The starting design is a 72-residue minibinder against Golgi-associated plant pathogenesis-related protein 1-like isoform X1, from the coral Orbicella faveolata.

Target sequence: MARAKSSNGSVYVVARYRPAGNDLNAFKGNVLPKGQVPTGEKQQMPEKTSPQGENVVKMQDSFIPHDSFIDAVLKAHNELRALHGVPSLKWSAALSKEAQAWAEKLSRNGELRHAHKEERKFKGENICRMSNHYDVTDAVRIWYSEINSYKYHSPGFSFDTGHFTQIVWRDTTEVGVGTCKSRDGSLTYIVARYNPAGNVLKKFHENVLNTNSRS

Starting binder: QEDFTPEEAEALFEEFLQAKREDPNLNYEQLKKKFTEEQRKALRRYILEYMPPIEDFDEDNEEDFFSAILGQ

The predicted pose of the binder on its target:
Amino acid sequence: MARAKSSNGSVYVVARYRPAGNDLNAFKGNVLPKGQVPTGEKQQMPEKTSPQGENVVKMQDSFIPHDSFIDAVLKAHNELRALHGVPSLKWSAALSKEAQAWAEKLSRNGELRHAHKEERKFKGENICRMSNHYDVTDAVRIWYSEINSYKYHSPGFSFDTGHFTQIVWRDTTEVGVGTCKSRDGSLTYIVARYNPAGNVLKKFHENVLNTNSRS
Amino acid sequence: QEDFTPEEAEALFEEFLQAKREDPNLNYEQLKKKFTEEQRKALRRYILEYMPPIEDFDEDNEEDFFSAILGQ
């Protein structure tokens, strides 16, 4: 009926055009529930860096995300992948470093576009830009919500489903994510890279499985 | 114009989406009748930059590209 304009009162995630995938289709009623708050906002961890050594690497030319970020990325993907009966992804530091570099370039240029296939070394890629109210878990949920448009009886690519199909792509084994805030700090660019790449033509049937036991 | 601004390319993409809504069976031959060669080049460039990557098609072949995104 109406477009999925949020009447929830607070959230309009991205500007009007949404040139990257999330707004090429209106989400119909079956959107994922919004997380009330990202789980990471509860301060359950005694936040001490450095003493354990693993977090001592400074943010020089190397990007090393915190374990809590890695865990959030993997949990968000792998809970969804389990619904589709496909194996869990593993973290790739190499993919994360590449994704981080791309996120930083997008932020510097104020643009939201996919890396050319050679620049991303033929890896799969999901991107978005979000306001400060959202984190990586929300990005994954928004990407996955394209499931509402996917037609399992006619497997294949569509503008409305390409982020979802990459998330649940059976043959993909690794993921790495990078993030960078905009210059004014109001938005966060999020880049996820996947290996092997998903969205391979003619392989959607065997790689995008329907959810288990819903028949 | 042979070079489209980002705003013009986006508007062109909206025209393409509208054409697809009006004809769910839109194919490459019909696409060539609706869009000039320059418009199709601009569409292809825009799509490759903004939509999730697709693998295993010949990006340099215009028919293969548009057949892939139209849902061969």

Binder Phe13, Phe16 and Leu17 in helix 1, Ile47 in helix 3 and Ile69 in helix 4 gather around Phe159, on a target loop. After helix 3, a binder loop runs past the target's Gly162 and His163 to its Asn199, Val200 and Leu201. There binder Glu55 makes backbone hydrogen bonds and forms a salt bridge with target Arg120.

Every structure here, and every gain, loss or tie, is a computed estimate rather than a measurement. Each mutant is compared with the parent, the best design so far. Substitutions are always in the binder, and residues numbered above 72 are always the target's.

Q: In helix 1, Glu10 has no lasting contact with the target, while Phe16 rests against Phe159. Would you expect Glu10Met + Phe16Thr to loosen the binder's hold?

A: Yes, the predicted hold loosens, so the parent stays. Met10 reaches target Tyr17, but Thr16 loses touch with Phe159. A short, polar side chain is probably a poor replacement for an aromatic ring here, though the substitutions are not tested separately.

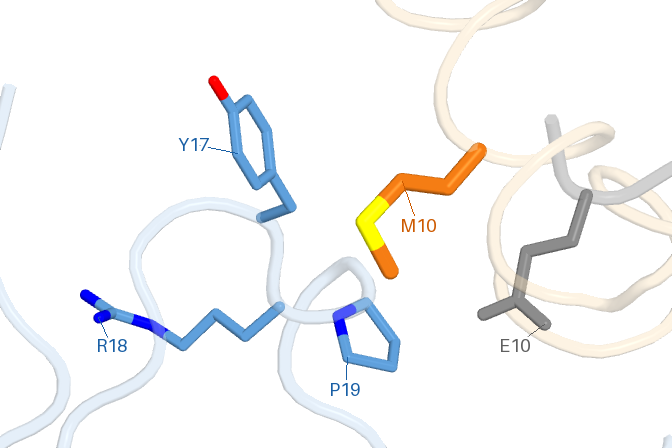
Glu10Met near target Tyr17, Arg18 and Pro19, with the old side chain gray, the new one orange and target residues blue. Throughout, dashed lines are the polar contacts of just the one model drawn; the text counts only contacts that most of the models share.

Q: Phe13 also leans on Phe159 from helix 1. Say whether replacing it and the unengaged Glu10, in Glu10Val + Phe13Ile, raises predicted binding.

A: It doesn't; it lowers it. Neither new residue settles against the target, the binder moves, and Ile69 also leaves Phe159. Isoleucine is hydrophobic, but may lack the reach and flat face of the ring.

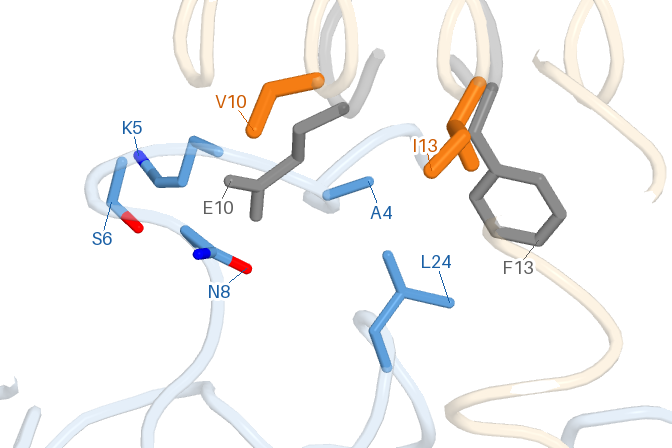
Glu10Val + Phe13Ile near target Ala4, Lys5, Ser6, Asn8 and Leu24, with the old binder laid onto the new pose.

Q: Tyr50, in helix 3, lies against the target's Pro19, Leu112 and Arg113. Is the Tyr50Asn variant predicted to be the better binder?

A: Yes, it is predicted better and becomes the parent. Asn50 only grazes the target's Asn8, Ser10, Leu112 and His114, and Met51 leaves Phe157 as the binder repositions. These contacts don't explain the gain; perhaps the smaller residue lets the rest sit more comfortably.

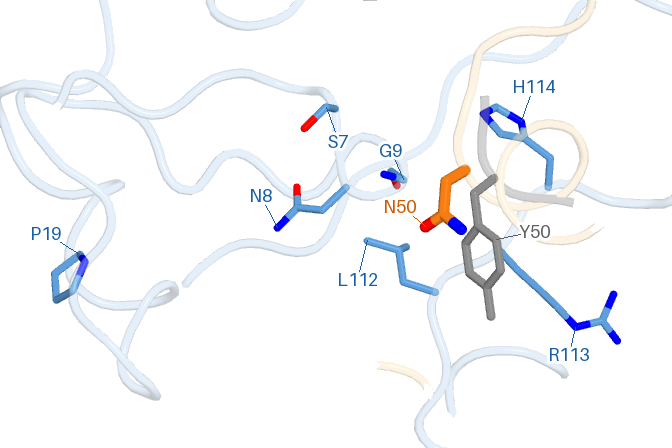
Tyr50Asn among target Asn8, Pro19, Leu112, Arg113 and His114.

Q: In this parent, Glu10 still has no firm partner and Phe13 still meets Phe159. Does Glu10Asn + Phe13Tyr reduce predicted binding?

A: Yes, it reduces it, and the pair is dropped. Asn10 brushes target Arg18, and Tyr13 trades Phe159 for target Pro19. In the altered pose, Asn50 hydrogen-bonds through backbone to target Asn22 and Met51 regains Phe157, but Ile47 leaves Phe159. Thinner cover around that ring may outweigh the additions.

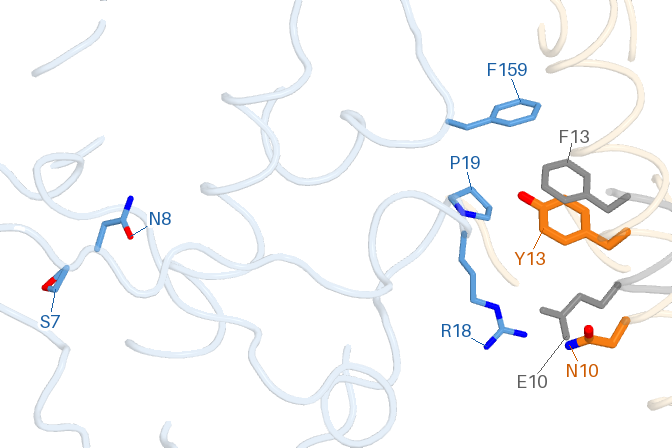
Glu10Asn + Phe13Tyr with target Asn8, Arg18, Pro19 and Phe159.

Q: Asp60, in the binder's loop, forms a salt bridge with Lys117. Would you expect Asp60Trp to loosen the hold?

A: Yes, the modelled hold loosens greatly. Trp60 lies against Leu201, and Asp58 takes over Lys117. As the binder moves, other contacts form, but it loses the Glu55 salt bridge to Arg120, the Pro53 hydrogen bond to Asn199 and the Glu49 contact with Arg113. The likely problem is a bulky ring displacing the loop.

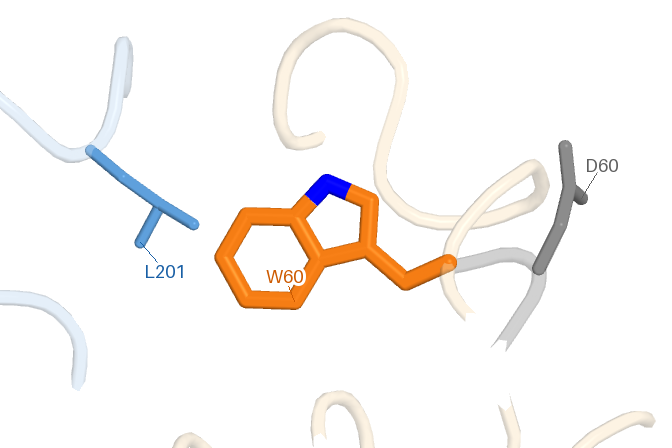
Asp60Trp beside target Leu201, with the old binder laid onto the new pose.

Q: Phe13 and the loop residue Met51 both touch Phe159, and Met51's backbone hydrogen-bonds to His114. Say whether Phe13Gln + Met51Asp raises predicted binding.

A: It doesn't; it lowers it sharply. The binder sits differently, with Gln13 only skimming Phe159, while Asp51 keeps methionine's partners. An amide and a carboxylate are costly to bury against a nonpolar ring, so either could be responsible.

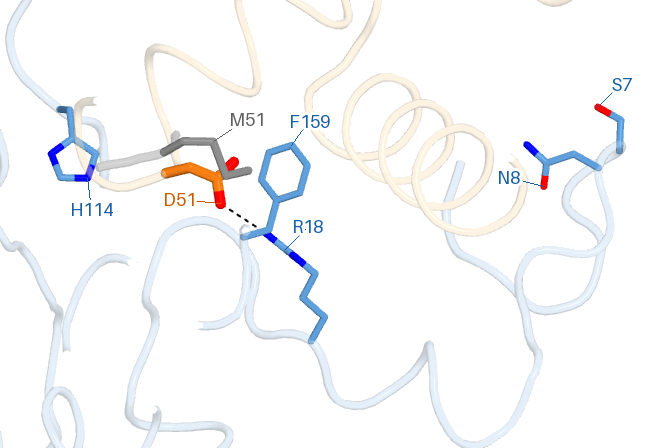
Met51Asp with target Asn8, Arg18, His114 and Phe159.

Q: Ile54, in the loop, nestles against Phe157 and Leu201. Is the Ile54Arg variant predicted to be the better binder?

A: No, it is predicted to be far worse. Arg54 touches the same residues, but the binder moves and Glu59 loses a salt bridge to Lys117. This lone substitution suggests that the hydrophobic patch suits a compact, nonpolar side chain much better than a long, charged one.

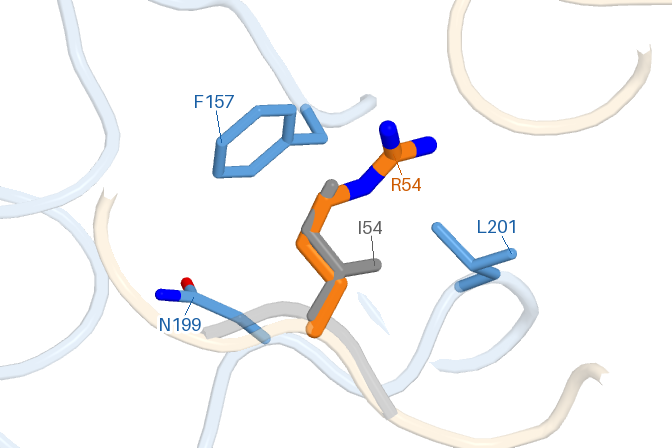
Ile54Arg with target Phe157, Asn199 and Leu201.

Q: Phe16 and Met51 each contact Phe159, with Met51 also bonded to His114. Does Phe16Gln + Met51Leu reduce predicted binding?

A: Yes, it reduces it, so the parent stands. Leu51 keeps those partners and adds a contact and a backbone hydrogen bond with target Asn8. However, Gln16 hardly reaches Phe159, and Ile47 comes away from it. As with Thr16, losing the aromatic ring is a plausible but unisolated cause.

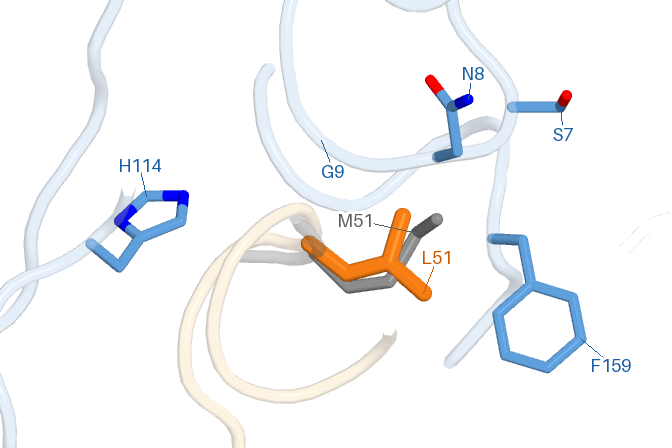
Met51Leu with target Ser7, Asn8, His114 and Phe159.

Q: Ile47 meets Phe159 from helix 3, and Asp56 in the loop rests on Val200. Would you expect Ile47Leu + Asp56His to loosen the hold?

A: Yes, it is predicted to loosen. Leu47 keeps Phe159 and adds target Leu24, while His56 stays on Val200. The binder resettles, bringing Met51 to Phe157 but taking Phe13 off Phe159. Even a change in branching may disturb this cluster, although His56 could also be the cause.

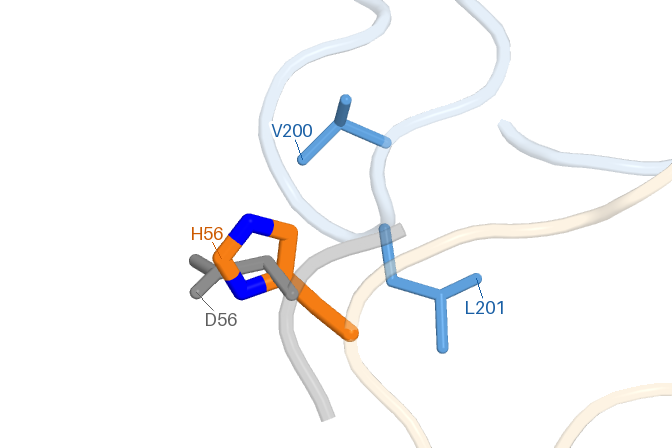
Asp56His beside target Val200 and Leu201.

Q: Phe13 sits against Phe159, while Leu48 in helix 3 just brushes His114. Say whether Phe13Tyr + Leu48Lys raises predicted binding.

A: It doesn't; it lowers it. The binder moves, yet each new residue keeps its predecessor's partner, so the contacts offer little explanation. Both mutants carrying Tyr13 fare worse, which hints that the hydroxyl is unwelcome, but each has a second substitution.

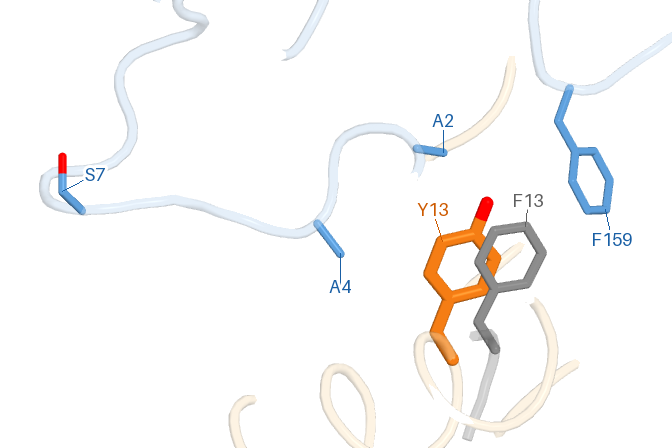
Phe13Tyr with target Ala2, Ala4, Ser7 and Phe159.

Q: Glu49, in helix 3, touches Arg113 and pairs backbone to backbone with His114, and Asp56 rests on Val200. Is the Glu49Asp + Asp56Gly variant predicted to be the better binder?

A: Yes, it is predicted better, and both substitutions carry forward. The pose adjusts, with Asp49 keeping the same partners and Gly56 lightly touching Val200 and Leu201. The shorter acid may fit more neatly, or glycine may ease the loop's turn and remove a charge beside nonpolar residues. Neither can be credited alone.

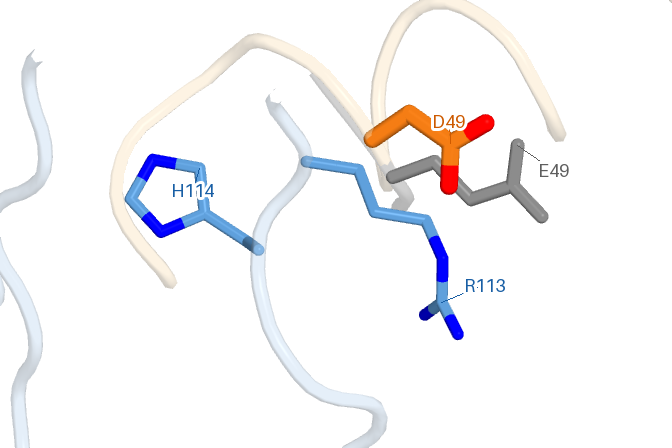
Glu49Asp beside target Arg113 and His114.

Q: In the loop, Pro52 lies against Gly162 and His163, and Asp60 pairs with Lys117. Does Pro52Ser + Asp60Asn reduce predicted binding?

A: No, predicted binding holds, and the parent is kept. Ser52 retains only Gly162, and Asn60 gives up the salt bridge, merely grazing Glu118. Leu48 and Asp49 pick up His116, perhaps offsetting the loss of Met51's bond to His114 and Ile69's contact with Phe157. The salt bridge seems dispensable, supporting bulk as the trouble with Trp60.

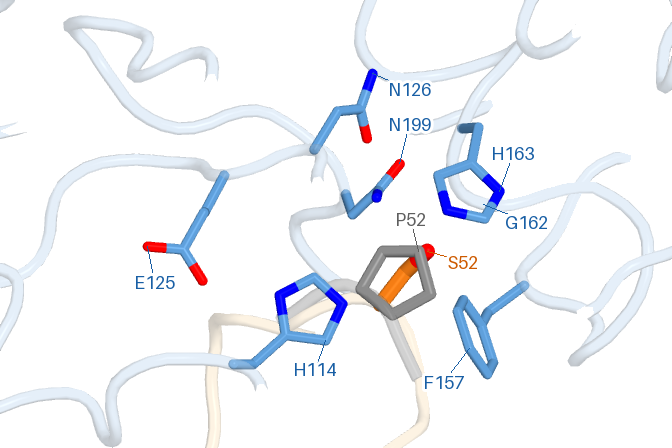
Pro52Ser with target Glu125, Asn126, Gly162 and His163.

Q: Asp49 engages Arg113 and His114, while Pro52 meets Gly162 and His163. Would you expect Asp49Glu + Pro52Gln to loosen the hold?

A: Yes, the computed hold loosens. Glu49 keeps the same partners, and Gln52 adds hydrogen bonds to Asn126, His163 and the backbone of Glu125. But the binder moves, separating Ile47 from Phe159 and Ile69 from Phe157, and breaking Pro53's bond to Asn199. Glutamine may be too long for a place that tolerates serine, though the return to Glu49 could contribute.

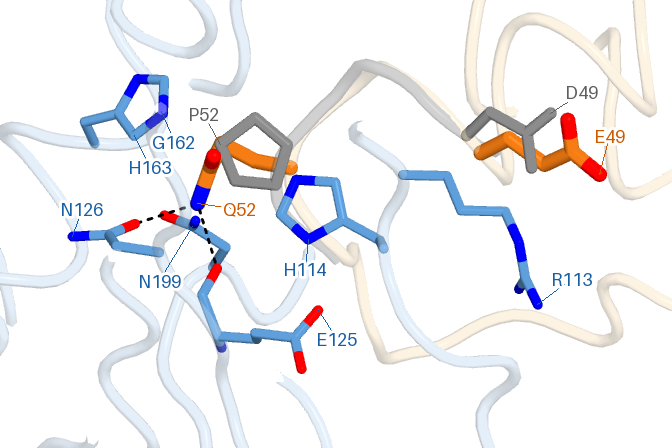
Asp49Glu + Pro52Gln with target Arg113, His114, Glu125, Asn126 and His163.

Q: Glu10 now forms a salt bridge with target Arg18, while Arg45 in helix 3 has no persistent partner. Say whether Glu10Gln + Arg45His raises predicted binding.

A: It doesn't; predicted binding is flat, and the parent remains. Gln10 only brushes target Arg18, His45 stays unengaged, and Asp49 gains a hydrogen bond to His116. The lost salt bridge may be worth little, or the new bond may compensate.

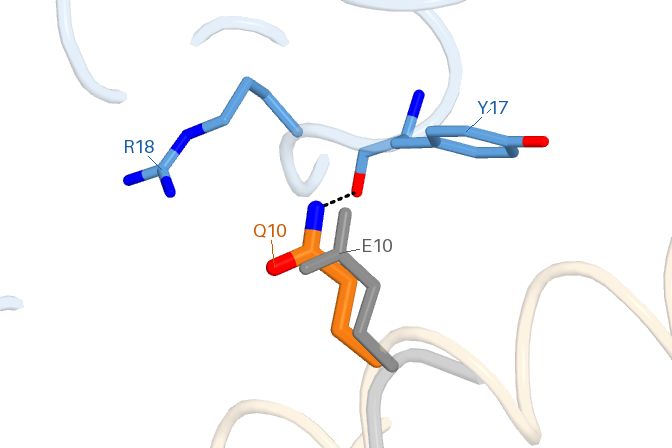
Glu10Gln beside target Tyr17 and Arg18.

Q: Tyr46 in helix 3 makes no regular contact with the target, and Phe57 in the loop leans on Leu201. Is the Tyr46Phe + Phe57Leu variant predicted to be the better binder?

A: No, it is predicted worse. Phe46 remains unengaged, and Leu57 scarcely reaches Leu201. The binder moves, adding an Asp49 hydrogen bond to His116 and a Glu59 salt bridge to Arg120. These may not make up for poorer hydrophobic cover of Leu201, although an indirect effect of Phe46 is possible.

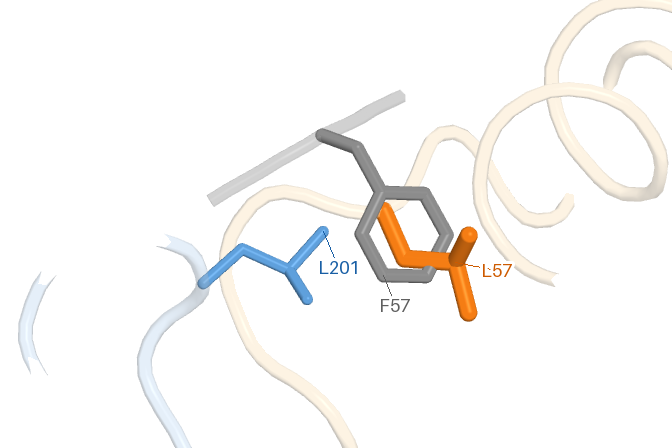
Phe57Leu beside target Leu201.

Q: Glu14 in helix 1 has no settled contact, while Met51 touches Phe159 and hydrogen-bonds to His114. Does Glu14Gln + Met51Phe reduce predicted binding?

A: No, it increases it, and both substitutions are kept. Gln14 grazes target Tyr17 and Arg18. Phe51 stays against Phe159, although the bond to His114 goes, as does Pro53's contact with that histidine. Another aromatic ring may complete the cluster around Phe159 better than methionine, leucine or aspartate, but Gln14 may share the credit.

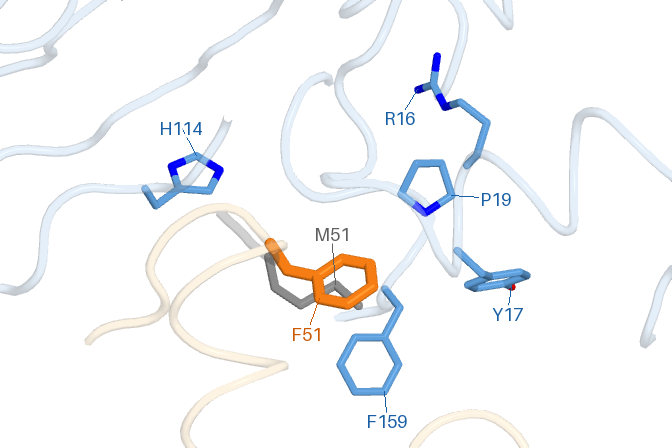
Met51Phe with target Tyr17, Pro19, His114 and Phe159.

The best design overall carries Glu14Gln + Glu49Asp + Tyr50Asn + Met51Phe + Asp56Gly. It is predicted to bind far better than the start, and its interface is modelled with confidence.

Final binder: QEDFTPEEAEALFQEFLQAKREDPNLNYEQLKKKFTEEQRKALRRYILDNFPPIEGFDEDNEEDFFSAILGQ

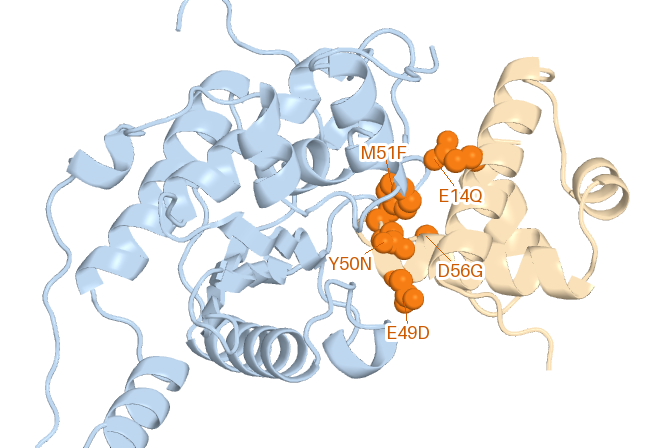
The whole final complex, with the target pale blue, the binder pale orange and side chains that differ from the start as orange spheres.

The predictions favor a hydrophobic, largely aromatic cradle for target Phe159, built from binder Phe13, Phe16, Leu17, Ile47, Phe51 and Ile69. Every mutant replacing Phe13 or Phe16 fares worse, though always with a second substitution. The target's Phe157 and Leu201 also appear to want nonpolar partners, supplied by Ile54 and, for Leu201, Phe57.

The favored designs keep backbone hydrogen bonds from binder position 49 to His114, from Pro53 to Asn199, and from Glu55 to Asn199 and Leu201, along with Glu55's salt bridge to Arg120. They have a small polar residue at 50, aspartate at 49 together with glycine at 56, and a compact residue at 52. The salt bridges from Glu10 and Asp60 look optional. The predictions argue against arginine at 54, tryptophan at 60, polar replacements for the rings around Phe159, and new contacts gained at the expense of the hydrophobic patches.